# Fitting a helical minibinder to the strands of a DUF1934 domain

A binder for this site has to cover exposed hydrophobic side chains on a set of β-strands while accommodating the acidic residues and polar loops around them. Burying the first is generally favorable, but polar groups give up their water at a cost. The target is a DUF1934 domain-containing protein from Eubacteriales, possibly one domain of it, and the binder is a 91-residue minibinder. All structures and binding effects described here are computed, not measured.

Target sequence: MKKDVLINIRGIQSADGASDTTELYTQGVFYRRGQNYYVVYEESETTGFEGCRTTLKVEGLDKVSMIRHGASRSNLVIERGARNVGFYNTVQGDLLIGISASDVDVKMNDDGGSLYFKYSLDINSTHISENEVYVDVKENPNPLQA

Starting binder: SDREIVEELKRLMEEFEKADEEEAIKIAKEILALLAGGGEQFKALQKLLVQIYSMYENRIFSFLQLKMAFRVFVKKFVKEFEEEEESGENN

A model of the two together, with the target as the first chain:
Amino acid sequence: MKKDVLINIRGIQSADGASDTTELYTQGVFYRRGQNYYVVYEESETTGFEGCRTTLKVEGLDKVSMIRHGASRSNLVIERGARNVGFYNTVQGDLLIGISASDVDVKMNDDGGSLYFKYSLDINSTHISENEVYVDVKENPNPLQA
Amino acid sequence: SDREIVEELKRLMEEFEKADEEEAIKIAKEILALLAGGGEQFKALQKLLVQIYSMYENRIFSFLQLKMAFRVFVKKFVKEFEEEEESGENN
């Protein structure tokens, strides 16, 4: 199963009692491979990530990987009840990024659906922010808008 | 002087926090340049912030995560600098 979709991504980020909300509407592809769902979209100039393709890999009901390809590569794993750690090699040395997910809620089927996750971010074990992400995926009624 | 760098860093951080994304990225680069011109403690902070900035460039961090990370580490650095001045090896 593979479908052209409309994707809405809303993020809420907070630190020190202050918060900020962002929202992105974009088009992409939604597909299932095995038991996993994949939401794929091209980044745009509006997001500041032009030239990158982002894949949200949804595994079961409790794990989402945010995978980016193109100008750069990354893989952030958001898994309910776990702290997932990535080591990022830079010219300046390794940077340790921790993602501690307190909630992952998946309501997806072959027609699309919704995804929510909540996590804290740390850099070298120093807490940076709390993050909530809402993703809605629905069929694109006009997939050939060219 | 070190104090002058810290005061300029504080000013740039205030403007960075208020700015939209396009302007904030320009200010982030000014912060990196300012820190690169300082002694070893400033250069150590600069190296960390360059790593964080590269995470933003590589789409690992959102713009807001970049802002929050800069805020956290600059605030920590300034606090430590001011505590060292207060207790300052008074000999």

Each variant is made from the working design, the best so far, and compared with it. Mutations always refer to the binder.

## The middle of helix 3 and the following loop

Q51H replaces a helix 3 glutamine that lies against target T90, Q92 and L95 and hydrogen-bonds to T90 and the G93 backbone. Predicted affinity decreases. Histidine bonds to the backbone of target Q92 and G93 but leaves T90, and its rigid ring may fit this loop less comfortably.

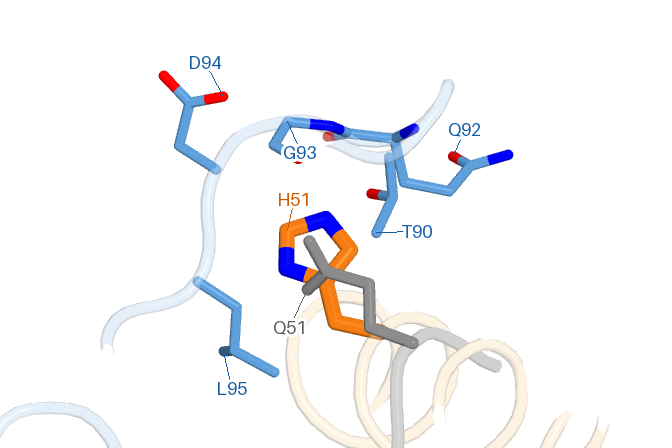
Q51H beside target T90, Q92, G93 and L95, with the old side chain gray, the new one orange and target residues blue. Dashes in these pictures mark polar contacts in a single prediction; the discussion ignores those that don't recur across predictions.

K47R/R59Y changes a helix 3 lysine resting on target Q92 and a loop arginine that grazes target G48, F49, E50 and S72. The ranking is about the same. R47 keeps the Q92 contact, and Y59 settles against target F49, C52 and A71 without evident net benefit.

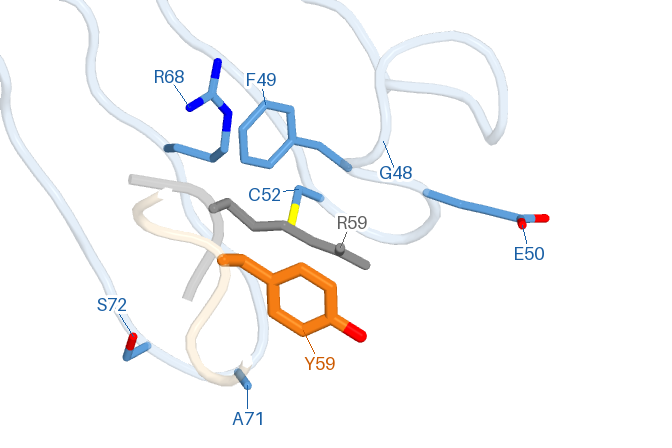
R59Y with target F49, C52, A71 and S72.

## Helix 4 along the strands

M68H alters a methionine that contacts target Q13 and S14. Predicted affinity holds steady. Histidine meets target A15 and I128 instead, and binder R71 gains a salt bridge to target D16, so one set of contacts may simply substitute for another.

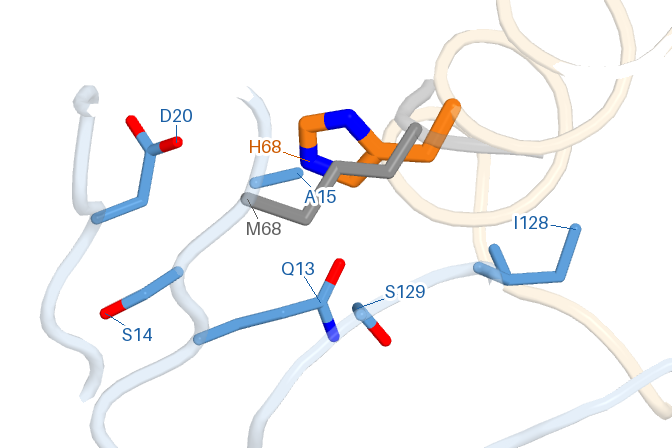
M68H with target Q13, S14, A15 and I128.

In R71V/F73E, the original arginine only brushes target A15 and D16, while the phenylalanine covers target I123, T126 and I128. The variant ranks level with the working design. E73 retains only T126, and binder M55 loses target I97. The contacts do not explain why this loss of hydrophobic packing is tolerated.

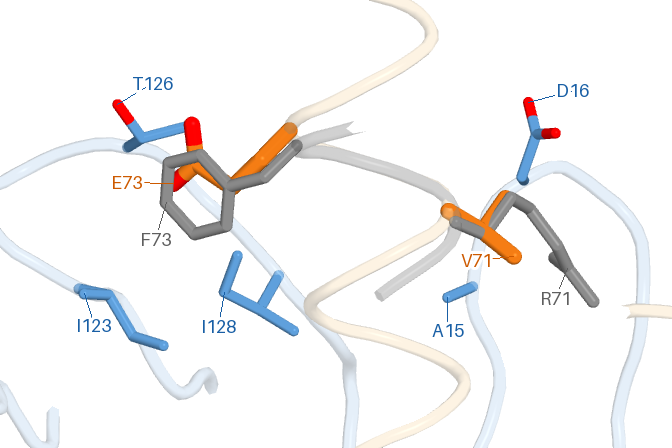
R71V/F73E with target A15, D16, I123, T126 and I128.

L64H/F73D replaces the same phenylalanine along with a leucine lying against target Q13 and D20. This pair ranks lower. H64 keeps only D20, and D73 hardly reaches the target. A short carboxylate near isoleucines may be costly, though the histidine could also be responsible.

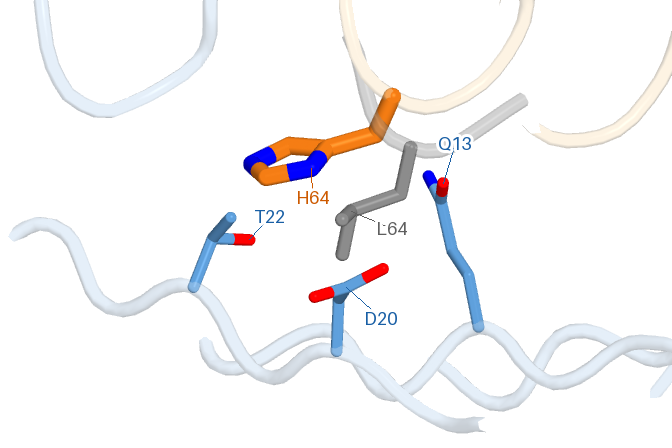
L64H with target Q13, D20 and T22.

## The end of helix 3 and the connecting loop

N58L/R59V changes two peripheral residues: N58 skims target S72, and R59 skims S72 and the target's G48–E50 loop. Predicted affinity decreases sharply. L58 reaches target Y88 and V59 meets G48, but binder M68 loses target Q13 and S14, and binder V72 loses I128. The new hydrophobic contacts may draw the binder into a pose that compromises helix 4.

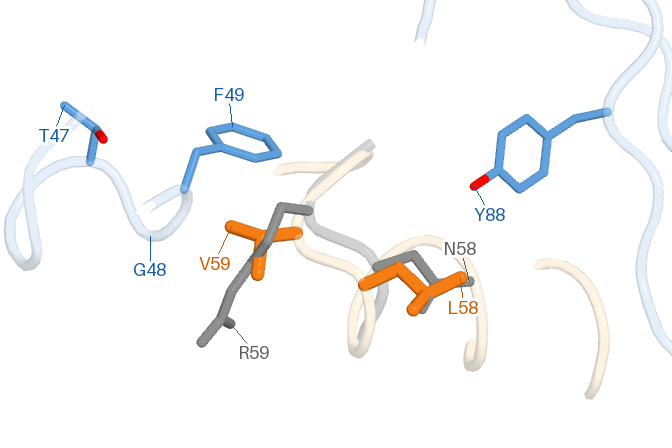
N58L/R59V with target G48, F49 and Y88, the old binder overlaid on the new pose.

R59K/M68E pairs a change at that lightly engaged arginine with one at the methionine on target Q13 and S14. The ranking scarcely moves. K59 contacts target A71 and bonds through its backbone to S72, while E68 meets target A15 and I128. Elsewhere, new polar contacts with target Q92 and D16 may be offset by lost packing on I97.

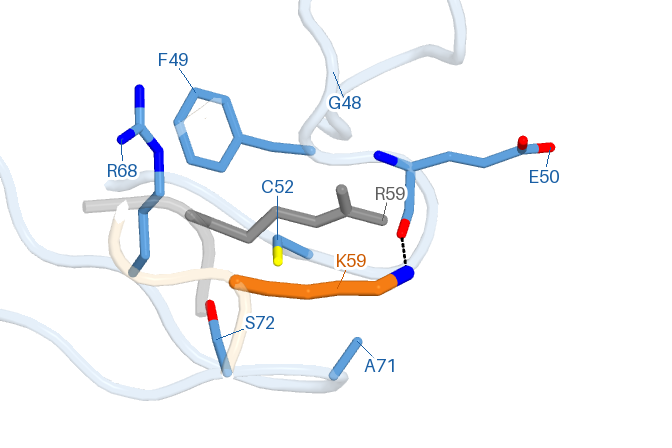
R59K with target F49, E50, A71 and S72.

E57G/R59N removes a glutamate with no persistent target contact and again replaces the loop arginine. The result ranks lower. N59 bonds to the target T47 backbone, and binder S54 and N58 bond to target Y88, but binder F61 loses target I97 and M68 loses Q13 and S14. Glycine may loosen the helix end, allowing a shift that the added hydrogen bonds do not repay.

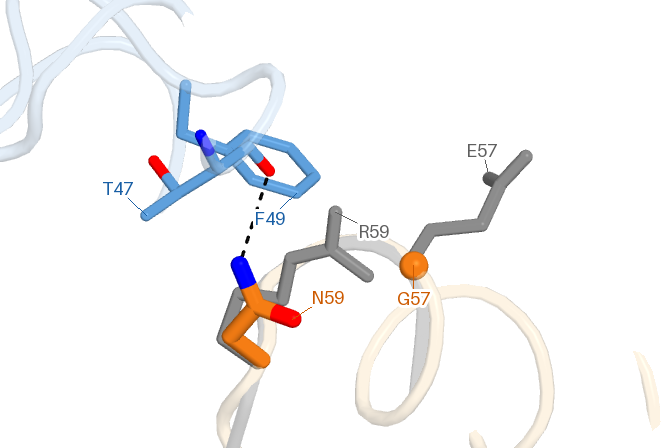
E57G/R59N with target T47 and F49, the old binder overlaid on the new pose.

M55L, still made on the starting sequence, alters the residue facing the hydrophobic patch of target Y88, L95 and I97. Predicted affinity increases, and this becomes the working design. Leucine touches only Y88 and L95. With fewer rotatable bonds than methionine, it plausibly pays less to be held in place.

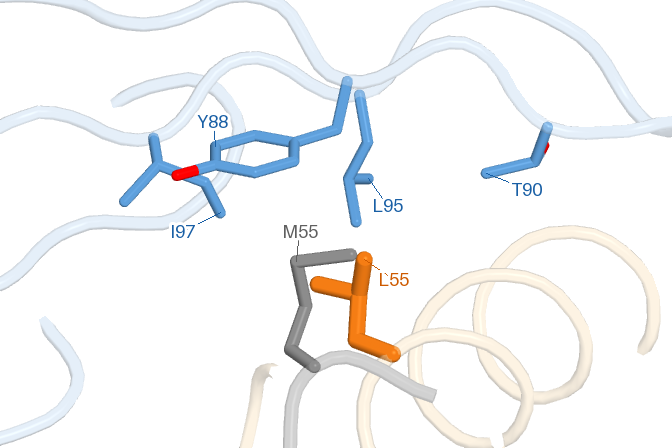
M55L with target Y88, T90, L95 and I97.

S54E/R59K changes a serine that just reaches target T90 and the loop arginine, which now contacts target A71 and bonds through its backbone to S72. The variant ranks higher, and both mutations are carried forward. E54 packs against T90 and K59 preserves the arginine's contacts, although binder S62 loses target G48. The longer reach of glutamate is a possible explanation, but its effect is not isolated.

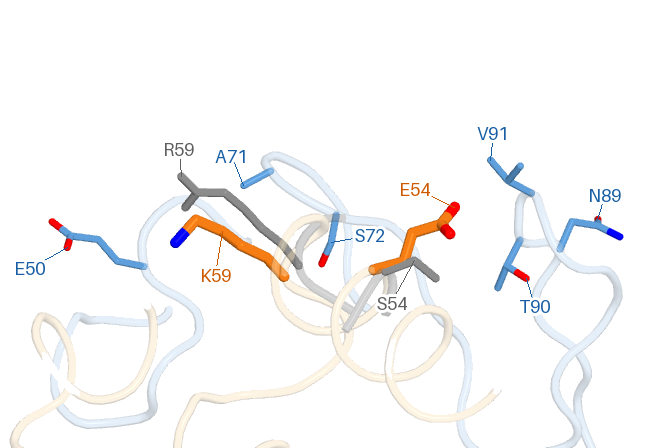
S54E/R59K with target A71, S72, T90 and V91.

K59L replaces the lysine now engaging target A71 and S72. Predicted affinity is essentially unchanged, so lysine stays. L59 only grazes target T46, T47 and G48. Binder F61 trades target I97 for L121, and binder L64 trades Q13 for S14 and A15, suggesting an alternative seating of similar quality.

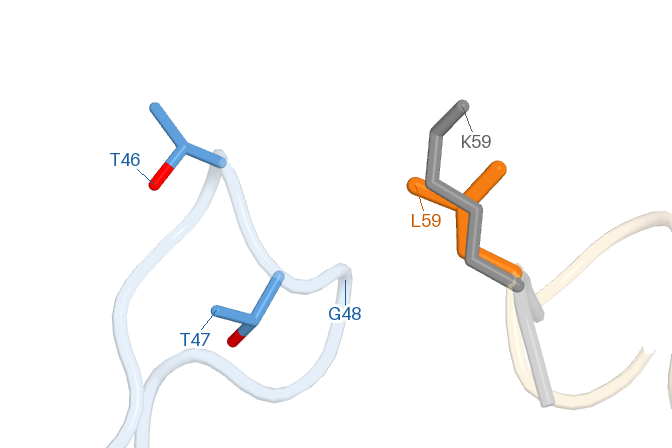
K59L with target T46, T47 and G48, the old binder overlaid on the new pose.

## Across the binding face

I60W/V72L enlarges a loop residue on target Y88 and a helix 4 residue on target I128. It ranks about the same and is not kept. W60 spans target F49, S74 and Y88, while L72 moves to T126. Losses elsewhere, including the backbone bond from binder K59 to target S72, may cancel the wider coverage.

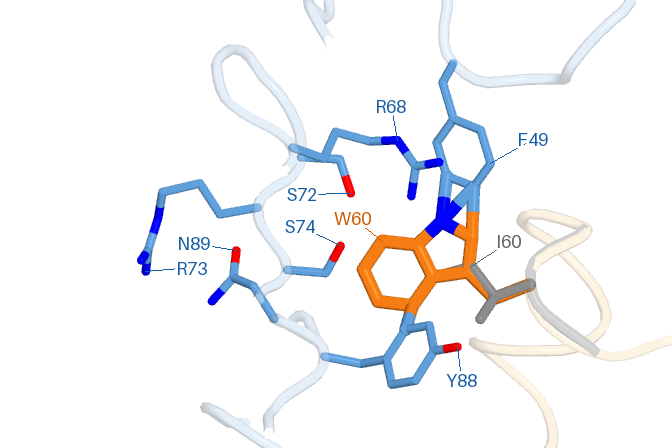
I60W with target F49, S74 and Y88, the old binder overlaid on the new pose.

Q51R/A69L replaces the glutamine bonded to target T90 and G93 and an alanine against target I128. A large decrease in predicted affinity follows. R51 bonds to the target D94 backbone instead, and L69 adds target I123, but binder K47, I52 and L64 lose target Q92, I123 and Q13, respectively. Extra bulk at either position may displace the neighbors.

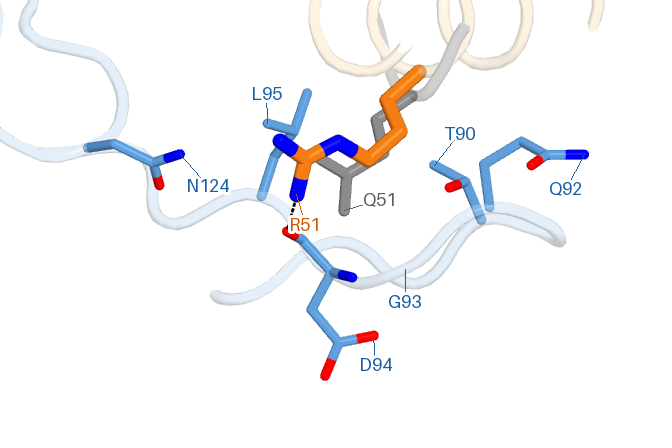
Q51R with target T90, Q92, G93, D94 and L95.

N58K/L64T changes an asparagine at the fringe of target A71 and S72 and the leucine on target Q13 and D20. Predicted affinity increases, and the working design takes both. K58 remains peripheral, while T64 keeps both contacts and adds a hydrogen bond to D20. A small hydroxyl-bearing residue probably suits this polar spot, though lysine may contribute too.

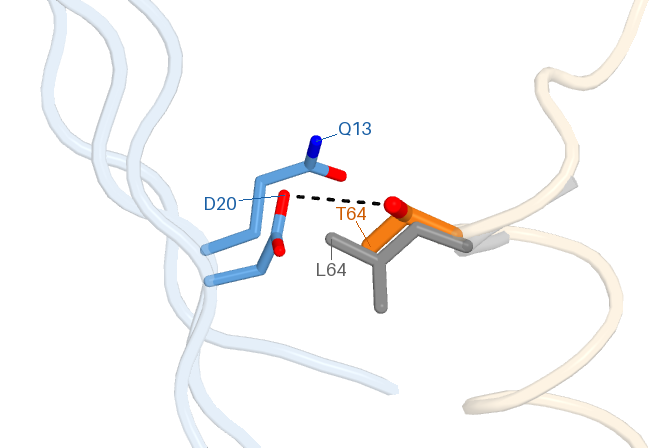
L64T with target Q13 and D20.

## Helix 3 against the target's Y88–I97 segment

L55R/I60L alters two residues touching target Y88, with L55 also on L95. There is no appreciable change in rank, and neither is adopted. R55 lies along target L95 and I97, and L60 makes only glancing contacts. Binder E54 loses target T90 and a hydrogen bond it has by now formed to the V91 backbone. Arginine's aliphatic stem may partly stand in for leucine.

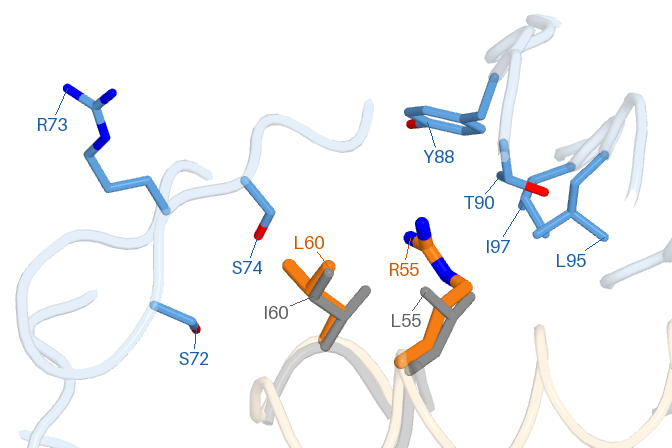
L55R/I60L with target S74, Y88, L95 and I97.

Q51R/L55V lengthens the residue bonded to target T90 and G93 and shortens the one on Y88 and L95. It ranks lower. R51 again exchanges its hydrogen bonds for one to the target D94 backbone, and V55 no longer reaches Y88. Arginine at 51 is now common to two setbacks, although valine's short reach and weaker helix preference could also matter.

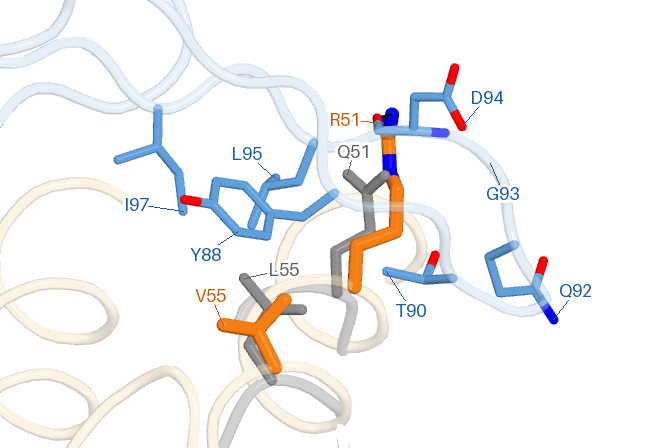
Q51R/L55V with target Y88, T90, D94 and L95.

Q51G/E82D removes that hydrogen-bonding glutamine side chain and shortens a helix 4 glutamate that has no steady target partner. Predicted affinity stays about the same, and the working design stands. G51 barely reaches target T90, Q92 and L95, and D82 remains unengaged. This suggests that position 51 is more sensitive to an ill-fitting side chain than to missing hydrogen bonds.

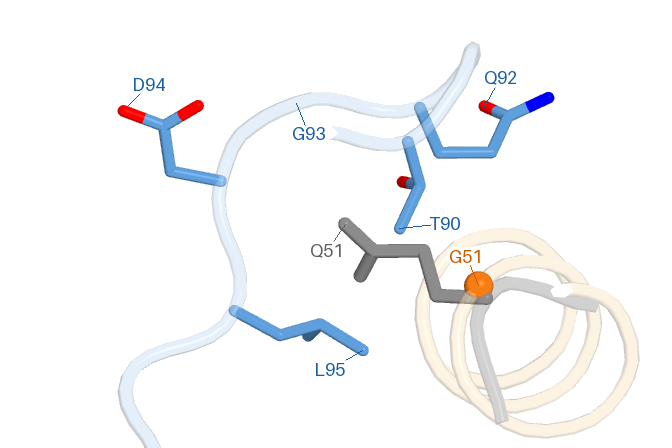
Q51G with target T90, Q92, G93 and L95.

## The margins of helix 4

Q65N/F70W changes a glutamine that lightly touches target Q13, F49 and L121 and a phenylalanine with no lasting target contact. The variant ranks higher and becomes the working design. Neither new residue engages the target closely. In the binder's loop, K59 gains target C52 while losing its bond to S72, and I60 gains target S74. The benefit may be indirect, but the contacts do not establish a cause.

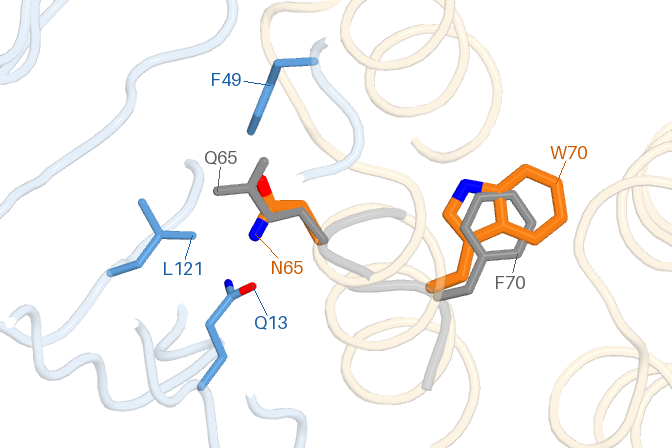
Q65N/F70W with target Q13, F49 and L121.

R71L replaces an arginine that skirts target A15, D16 and A18. The ranking is effectively unchanged, and arginine is retained. Leucine makes no stable target contact, consistent with a position that contributes little.

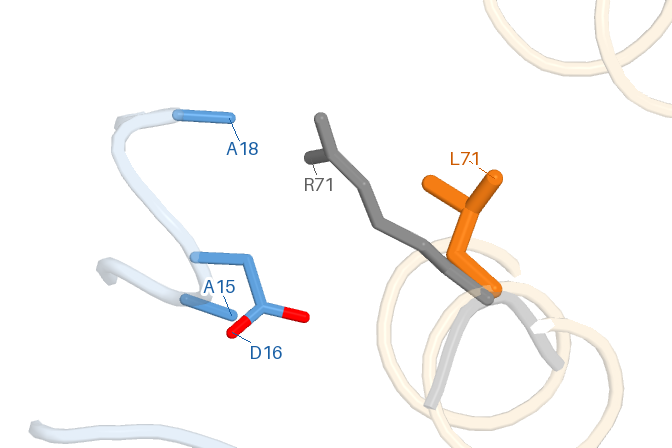
R71L with target A15, D16 and A18.

## The whole interface

The best design carries S54E/M55L/N58K/R59K/L64T/Q65N/F70W. It ranks far higher than the start, and its interface is predicted with confidence.

Final binder: SDREIVEELKRLMEEFEKADEEEAIKIAKEILALLAGGGEQFKALQKLLVQIYELYEKKIFSFTNLKMAWRVFVKKFVKEFEEEEESGENN

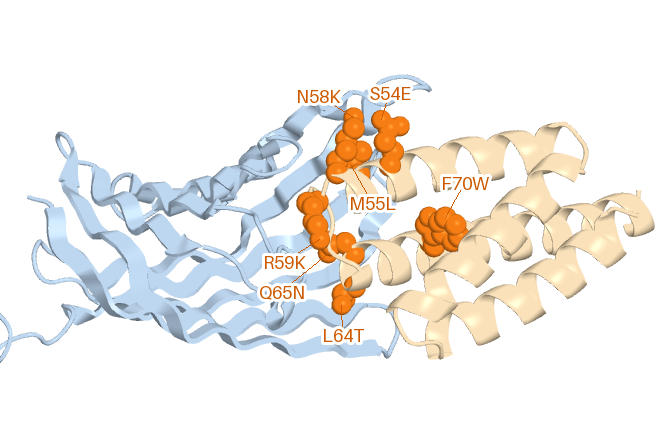
The final complex, with the target pale blue, the binder pale orange and side chains that differ from the start as orange spheres.

The predictions favor a hydrophobic center of moderate bulk. Binder L55 and I60 cover target Y88, with L55 also on L95, while binder I52, F61, A69, V72 and F73 share target I97, I123 and I128. Leucine at 55 is the only gain traced to a single mutation. Positions 55 and 73 each tolerate a long charged residue in a paired variant, without improvement.

At the rim, the favored design uses polar side chains: binder T64 bonds to target D20, E54 to the target V91 backbone, Q51 to target T90 and G93, and K75 forms a salt bridge with target D16. S54E/R59K, N58K/L64T and Q65N/F70W are supported as pairs and are best carried together.

The predictions disfavor histidine at binder position 51 and the combinations Q51R/A69L, Q51R/L55V and L64H/F73D. Position 59 accepts several side chains, but N58L/R59V and E57G/R59N both cost helix 4 packing and rank lower. On this target, a new contact appears most useful when the rest of the binder can stay seated.